# Editing a minibinder against a Pricia TnsA-domain protein

The target is the TnsA endonuclease N-terminal domain-containing protein from Pricia sp.

Target sequence: MTNFTHIHRLTKEVGGKTLTFRCIFEYKWAVWCQFRKEQGLIVDWWYEDEDNLLKLETKYFHNKKMYLPDFTIETSAGHYEYEECKGFFPPKDATKIRLAAEQYENPITLIFESLTNCKSQRAQYRRAQRLEPHIKRVIYDAGKTIFYPIRGLFNL

Starting binder: MFSEEDLNAILKNAVKEARKKTDDKDEILKALKKRKKAIVFHEANTAQATEEEKKEFMKLLERVFKKYKKEVLQ

Here is the predicted structure of the unmutated complex.
Amino acid sequence: MTNFTHIHRLTKEVGGKTLTFRCIFEYKWAVWCQFRKEQGLIVDWWYEDEDNLLKLETKYFHNKKMYLPDFTIETSAGHYEYEECKGFFPPKDATKIRLAAEQYENPITLIFESLTNCKSQRAQYRRAQRLEPHIKRVIYDAGKTIFYPIRGLFNL
Amino acid sequence: MFSEEDLNAILKNAVKEARKKTDDKDEILKALKKRKKAIVFHEANTAQATEEEKKEFMKLLERVFKKYKKEVLQ
């Protein structure tokens, strides 16, 4: 059996940008960002844009008071939103997103490839649901509803 | 789902960008229709909405689309 964990990062060209993603999920989301730009639904997008590093005011994080959104989306000239891809969704990540949503005016969308209310995922699912009133949107099933329909656009 | 403000911005931009390229009303209308299809595709693939919410969104989309269609055809 070959070791499936040797590929940790993925370098791909998306929209004329050469980017190194932390995982395939983020690459696929970047392709979706570029598709939306080409369709005129957004103006532009950035992956891990350091200019959007958010300082969070809190007593709850010892040495981590910063949050860098996975994607920054320009929805119209001068208007920006954030989109955050999550595989593992622990309480601390939900807290960071909630604090960012409370302290900054930018809408945040939280994306899961597949998160359901099954026994093994119930805690994460309920955590995402509790976050919903604080952010723009949670997408629970991007794998099926987004990635599968556009699968022909991926270079994998 | 896209808000009414979002839909106005997206569809207005479609007309504006098309007008940079042509004065032909039929071509501008094609661009507007293409953007409407993109909006529908986006909402079908990103929104978790009830059937009632989908119906209300489509009513809103048709109303905003009709506004810009009239502008193009005048």

All structures and binding effects described here were inferred by computation, not observed in experiments.

## The surface around target L41

The first variant, R35K+H42Q, seemed to have far lower predicted affinity than the starting design, its parent. On binder helix 2, R35 had hydrogen-bonded to the backbone of target Q39 and G40, while H42 had rested against target W32, R36 and L41. The variant could not be placed reliably on the target, and neither edit could be blamed alone.

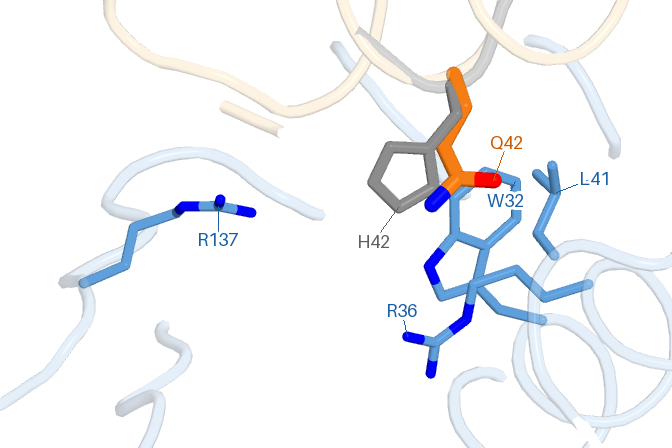
H42Q laid onto the parent's pose, with the old side chain gray, the new one orange, and target W32, R36, L41 and R137 blue. In every panel, a dashed line is a polar contact in that particular model; a bond that most other predictions lack is treated as absent in the text.

Where A38V+H42Y was made, predicted affinity fell steeply. Binder A38 had sat against target Q39 and L41, one helical turn from binder H42. Both edits added bulk, so crowding was plausible, but no dependable pose emerged to show it.

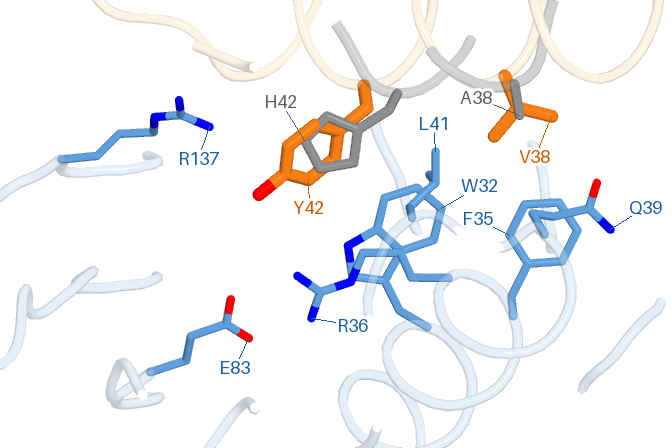
A38V+H42Y among target W32, F35, R36, Q39 and L41.

With I10W included, the binder was predicted to underperform the parent badly. I10, on binder helix 1, had made a hydrophobic contact with target L41. The much larger indole may not have fitted there, although the variant's placement was too uncertain to tell.

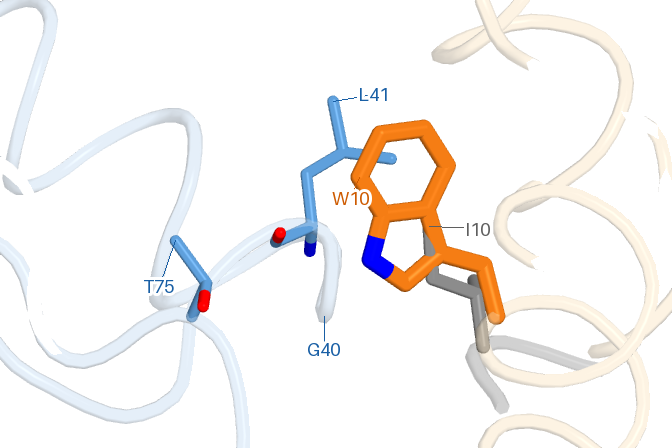
I10W beside target G40, L41 and T75.

Consider H42L. Relative to the parent, computed affinity was greatly lowered, and no convincing pose remained. Leucine offered neither a flat ring for target W32 and R36 nor any polar atoms. Since the glutamine and tyrosine variants also lost, albeit with second edits, the site may have needed histidine's particular size and shape.

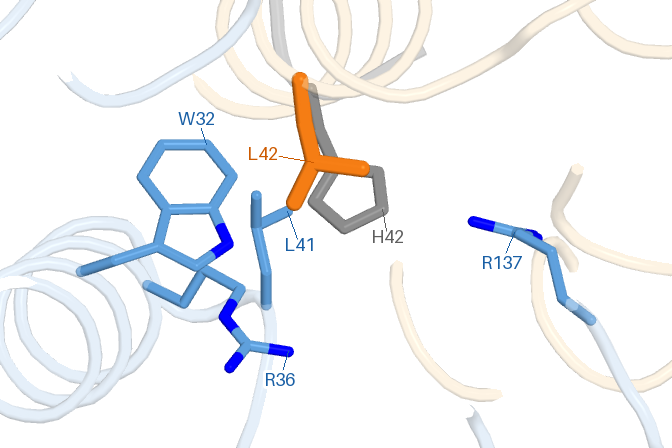
H42L with target W32, R36, L41 and R137.

The R35E+A38S variant appeared to have lower predicted affinity than the parent. Glutamate's side chain cannot donate hydrogen bonds to the target backbone as arginine's can, and serine brought a hydroxyl to a position facing target L41. Either could have hurt, but the binding geometry was unresolved.

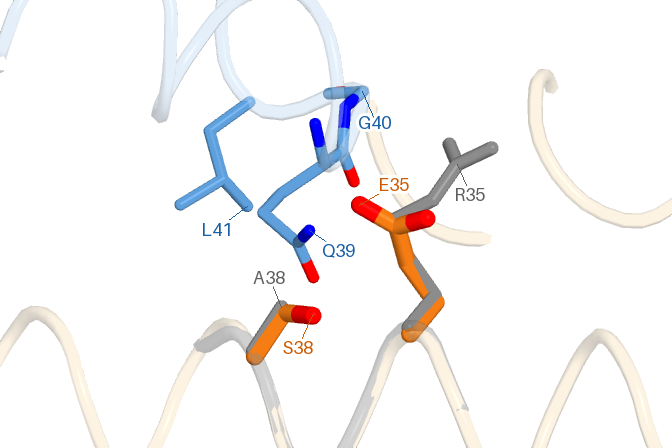
R35E+A38S laid onto the parent's pose, near target Q39, G40 and L41.

Where A38L was made, modelled affinity dropped sharply. The binder had no trustworthy pose, but this single edit suggested that the space beside target Q39 and L41 suited a methyl group better than a large hydrophobe.

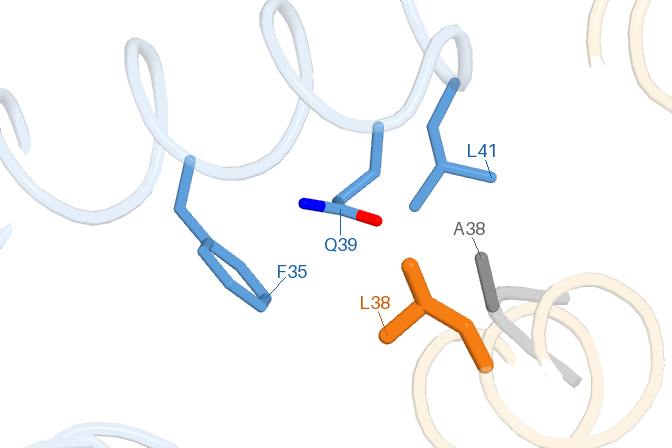
A38L next to target F35, Q39 and L41.

Carrying R35E+F41H, the binder was expected to fall far behind the parent. Binder F41 had lain in a hydrophobic patch formed by target W32, F35, P149 and I150. This variant made that ring smaller and more polar while also removing the arginine. Its placement was uncertain, and the two effects could not be separated.

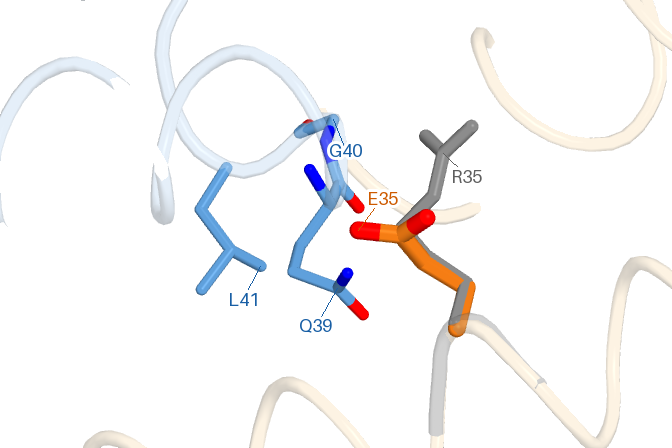
R35E laid onto the parent's pose, alongside target Q39, G40 and L41.

## Around target T145 and K136

Consider N45V+K70R. Predicted affinity was raised far above the parent's, and this variant became the new parent. Binder N45 had touched target T145 and hydrogen-bonded to it through its own backbone. V45 kept both interactions and also reached target W32 and I146, nonpolar neighbors that suit valine better than an amide. Position 70, on binder helix 3, made no lasting target contact as either lysine or arginine. N45V was therefore the likelier cause, though it was never tested alone.

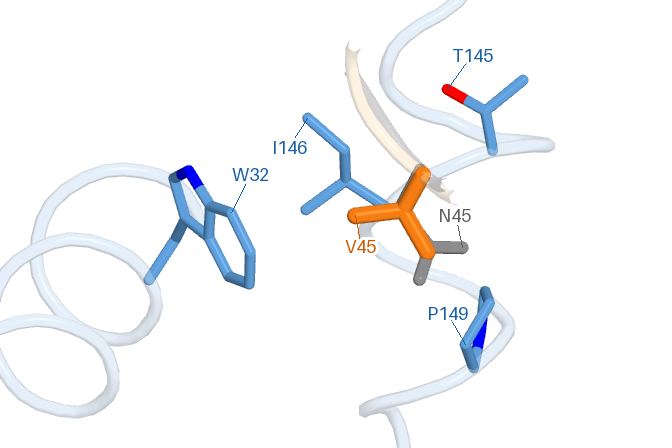
N45V with target W32, T145, I146 and P149.

The D6E variant seemed to have higher computed affinity than its parent, and the edit was carried forward. On binder helix 1, D6 had lacked a stable partner on the target, whereas E6 formed a salt bridge with target K136. The extra methylene probably supplied the reach. E6 also came near the negative charge of target E81, a cost that the bridge apparently outweighed.

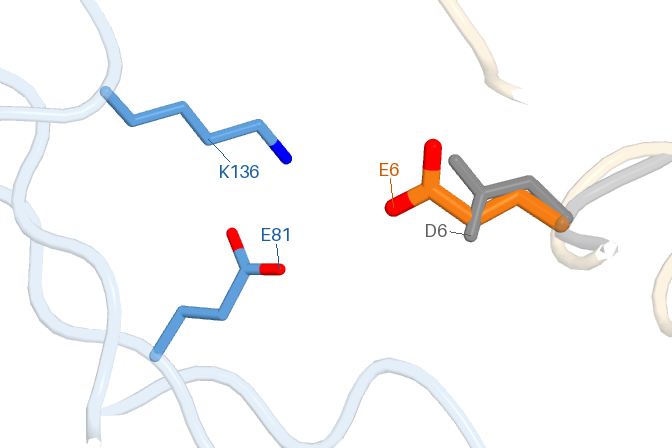
D6E near target E81 and K136.

## Binder helices 2 and 3

Where A38N was made, predicted affinity plunged. Asparagine hydrogen-bonded to target Q39 and touched target F35, but gave up alanine's contact with target L41. The binder shifted, separating its E6 from target K136 and E81 and breaking the bond from its R35 to the backbone of target G40. The new hydrogen bond evidently did not repay these disturbances.

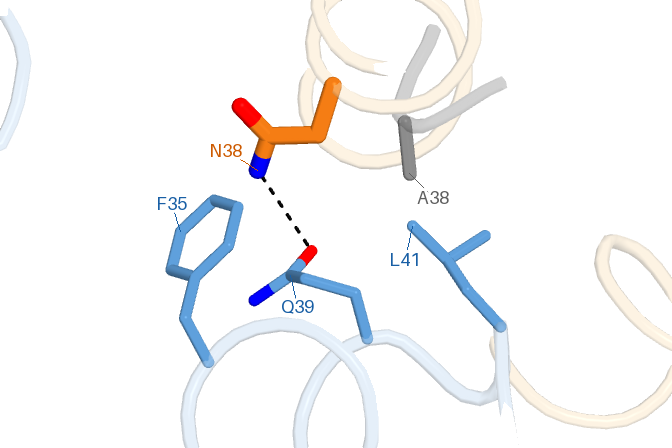
A38N beside target F35, Q39 and L41.

With K69E included, the binder was predicted to outbind the parent, and the edit was kept. Neither residue at this helix 3 position made a persistent target contact. Elsewhere, binder T46 gained a hydrogen bond to target R137, but the contacts did not explain how the charge reversal led to that.

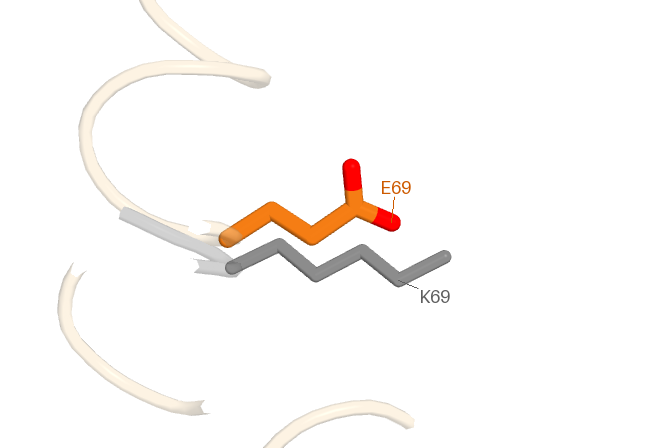
K69E, with no target residue close enough to draw.

## The patch around target W32

Consider T46W. Against the parent, modelled affinity was much lower. Binder T46 had nestled against target W32, I139 and I146 while hydrogen-bonding to target R137. Tryptophan touched target R137 and both isoleucines but lost the hydrogen bond and the contact with target W32. Binder F41 also parted from target W32, and binder V45 stopped packing against target T145, suggesting that the bulky ring pried its neighbors away.

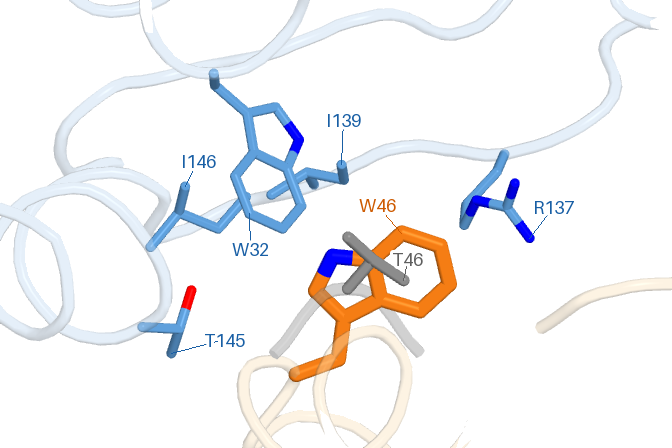
T46W among target W32, R137, I139, T145 and I146.

The F41L variant's predicted affinity appeared far lower than the parent's. Phenylalanine had spanned target W32, F35, P149 and I150, while leucine held no consistent contact. Binder V45 lost its packing against target T145, and binder T46 and Q48 lost their respective hydrogen bonds to target R137 and the backbone of target V138. Hydrophobicity alone seemed insufficient without the broad ring.

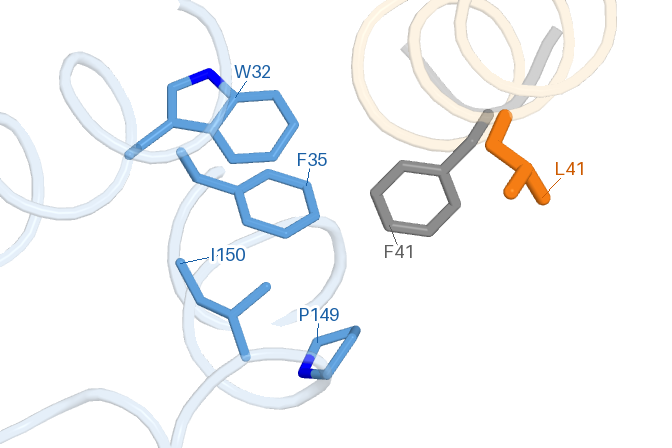
F41L facing target W32, F35, P149 and I150.

Where F41H was made alone, computed affinity fell a long way. Of phenylalanine's partners, histidine only grazed target F35. Binder V45 again lost its packing against target T145, and binder Q48 lost its hydrogen bonds to the backbone of target V138 and Y140. Together with F41L, this implied that the patch favored a ring that was both large and nonpolar.

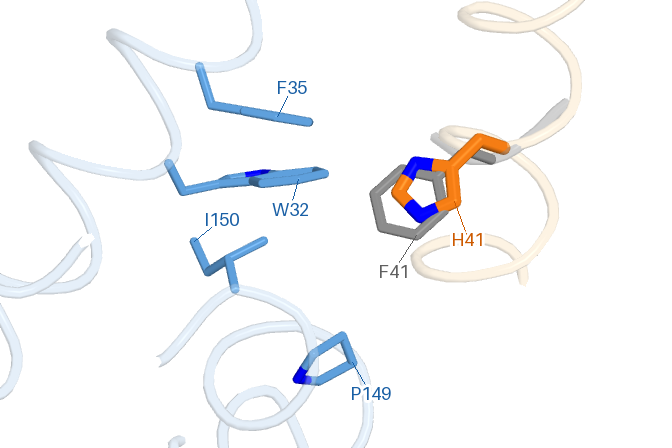
F41H facing target W32, F35, P149 and I150.

## Beside target Q39 and G40

With A38V as its only new edit, the binder was expected to trail the parent by a wide margin. In this parent, A38 touched only target L41, and valine met target F35 and Q39 instead. Binder F2 picked up target L41 and binder E6 moved away from target E81, but binder R35 lost both its packing and its hydrogen bond at target G40. Even two added methyl groups seemed enough to unsettle the helix.

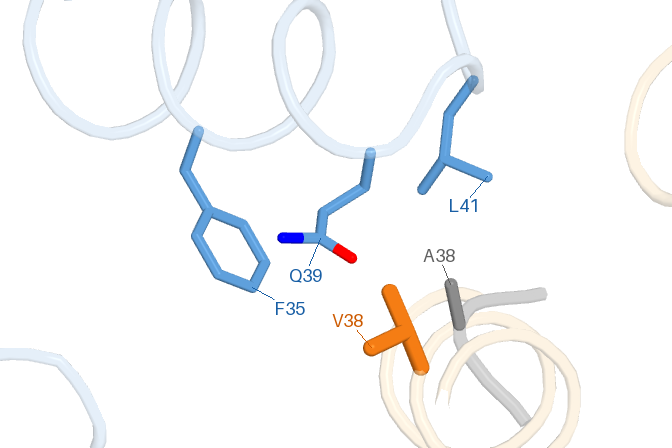
A38V next to target F35, Q39 and L41.

Consider M1H+R35L. Relative to the parent, predicted affinity was lowered. Binder residue 1 merely brushed target R137 before and after. L35 still lay against target G40 but lacked arginine's hydrogen bonds to the backbone of target Q39 and G40. That loss was the more plausible cause, although the edits were not separated.

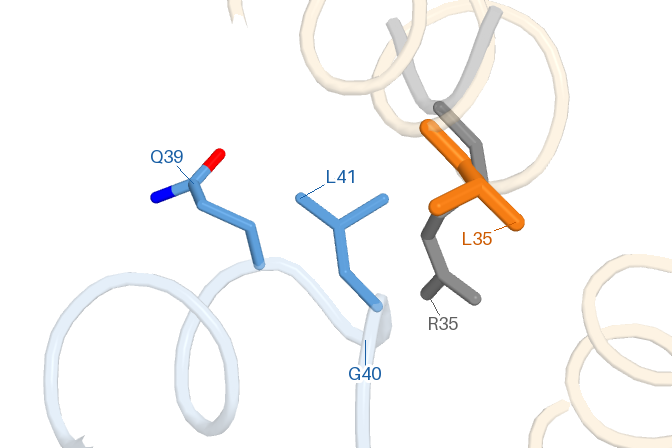
R35L alongside target Q39, G40 and L41.

## The whole interface

The best design carried D6E+N45V+K69E+K70R. It had a confidently modelled interface and was predicted to bind far better than the starting binder.

Final binder: MFSEEELNAILKNAVKEARKKTDDKDEILKALKKRKKAIVFHEAVTAQATEEEKKEFMKLLERVFKKYEREVLQ

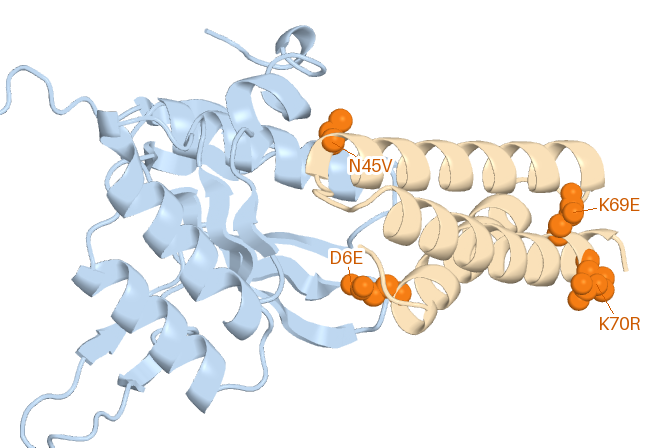
The final complex, with the target pale blue, the binder pale orange, and side chains that differ from the start as orange spheres.

The predictions favored a binder whose helix 2 surrounded target W32 with phenylalanine at 41, histidine at 42, probably a compact hydrophobe such as valine at 45, and a small hydrogen-bonding threonine at 46. Against target L41, they favored alanine at binder position 38 and isoleucine over tryptophan at 10.

Around that core, they favored polar side chains with enough reach: arginine at binder position 35 for the backbone of target Q39 and G40, and glutamate at 6 for target K136. Glutamate at binder position 69 helped without a steady contact. Binder Q48 bonded to the target backbone, binder E5 bonded to target H79, and binder A9 touched target S76 and A77, but none of these was varied.

The predictions argued against adding bulk at binder positions 10, 38 and 46, replacing the rings at 41 and 42, and probably giving up the arginine at 35. They also disfavored gaining a local contact at the price of displacing established ones.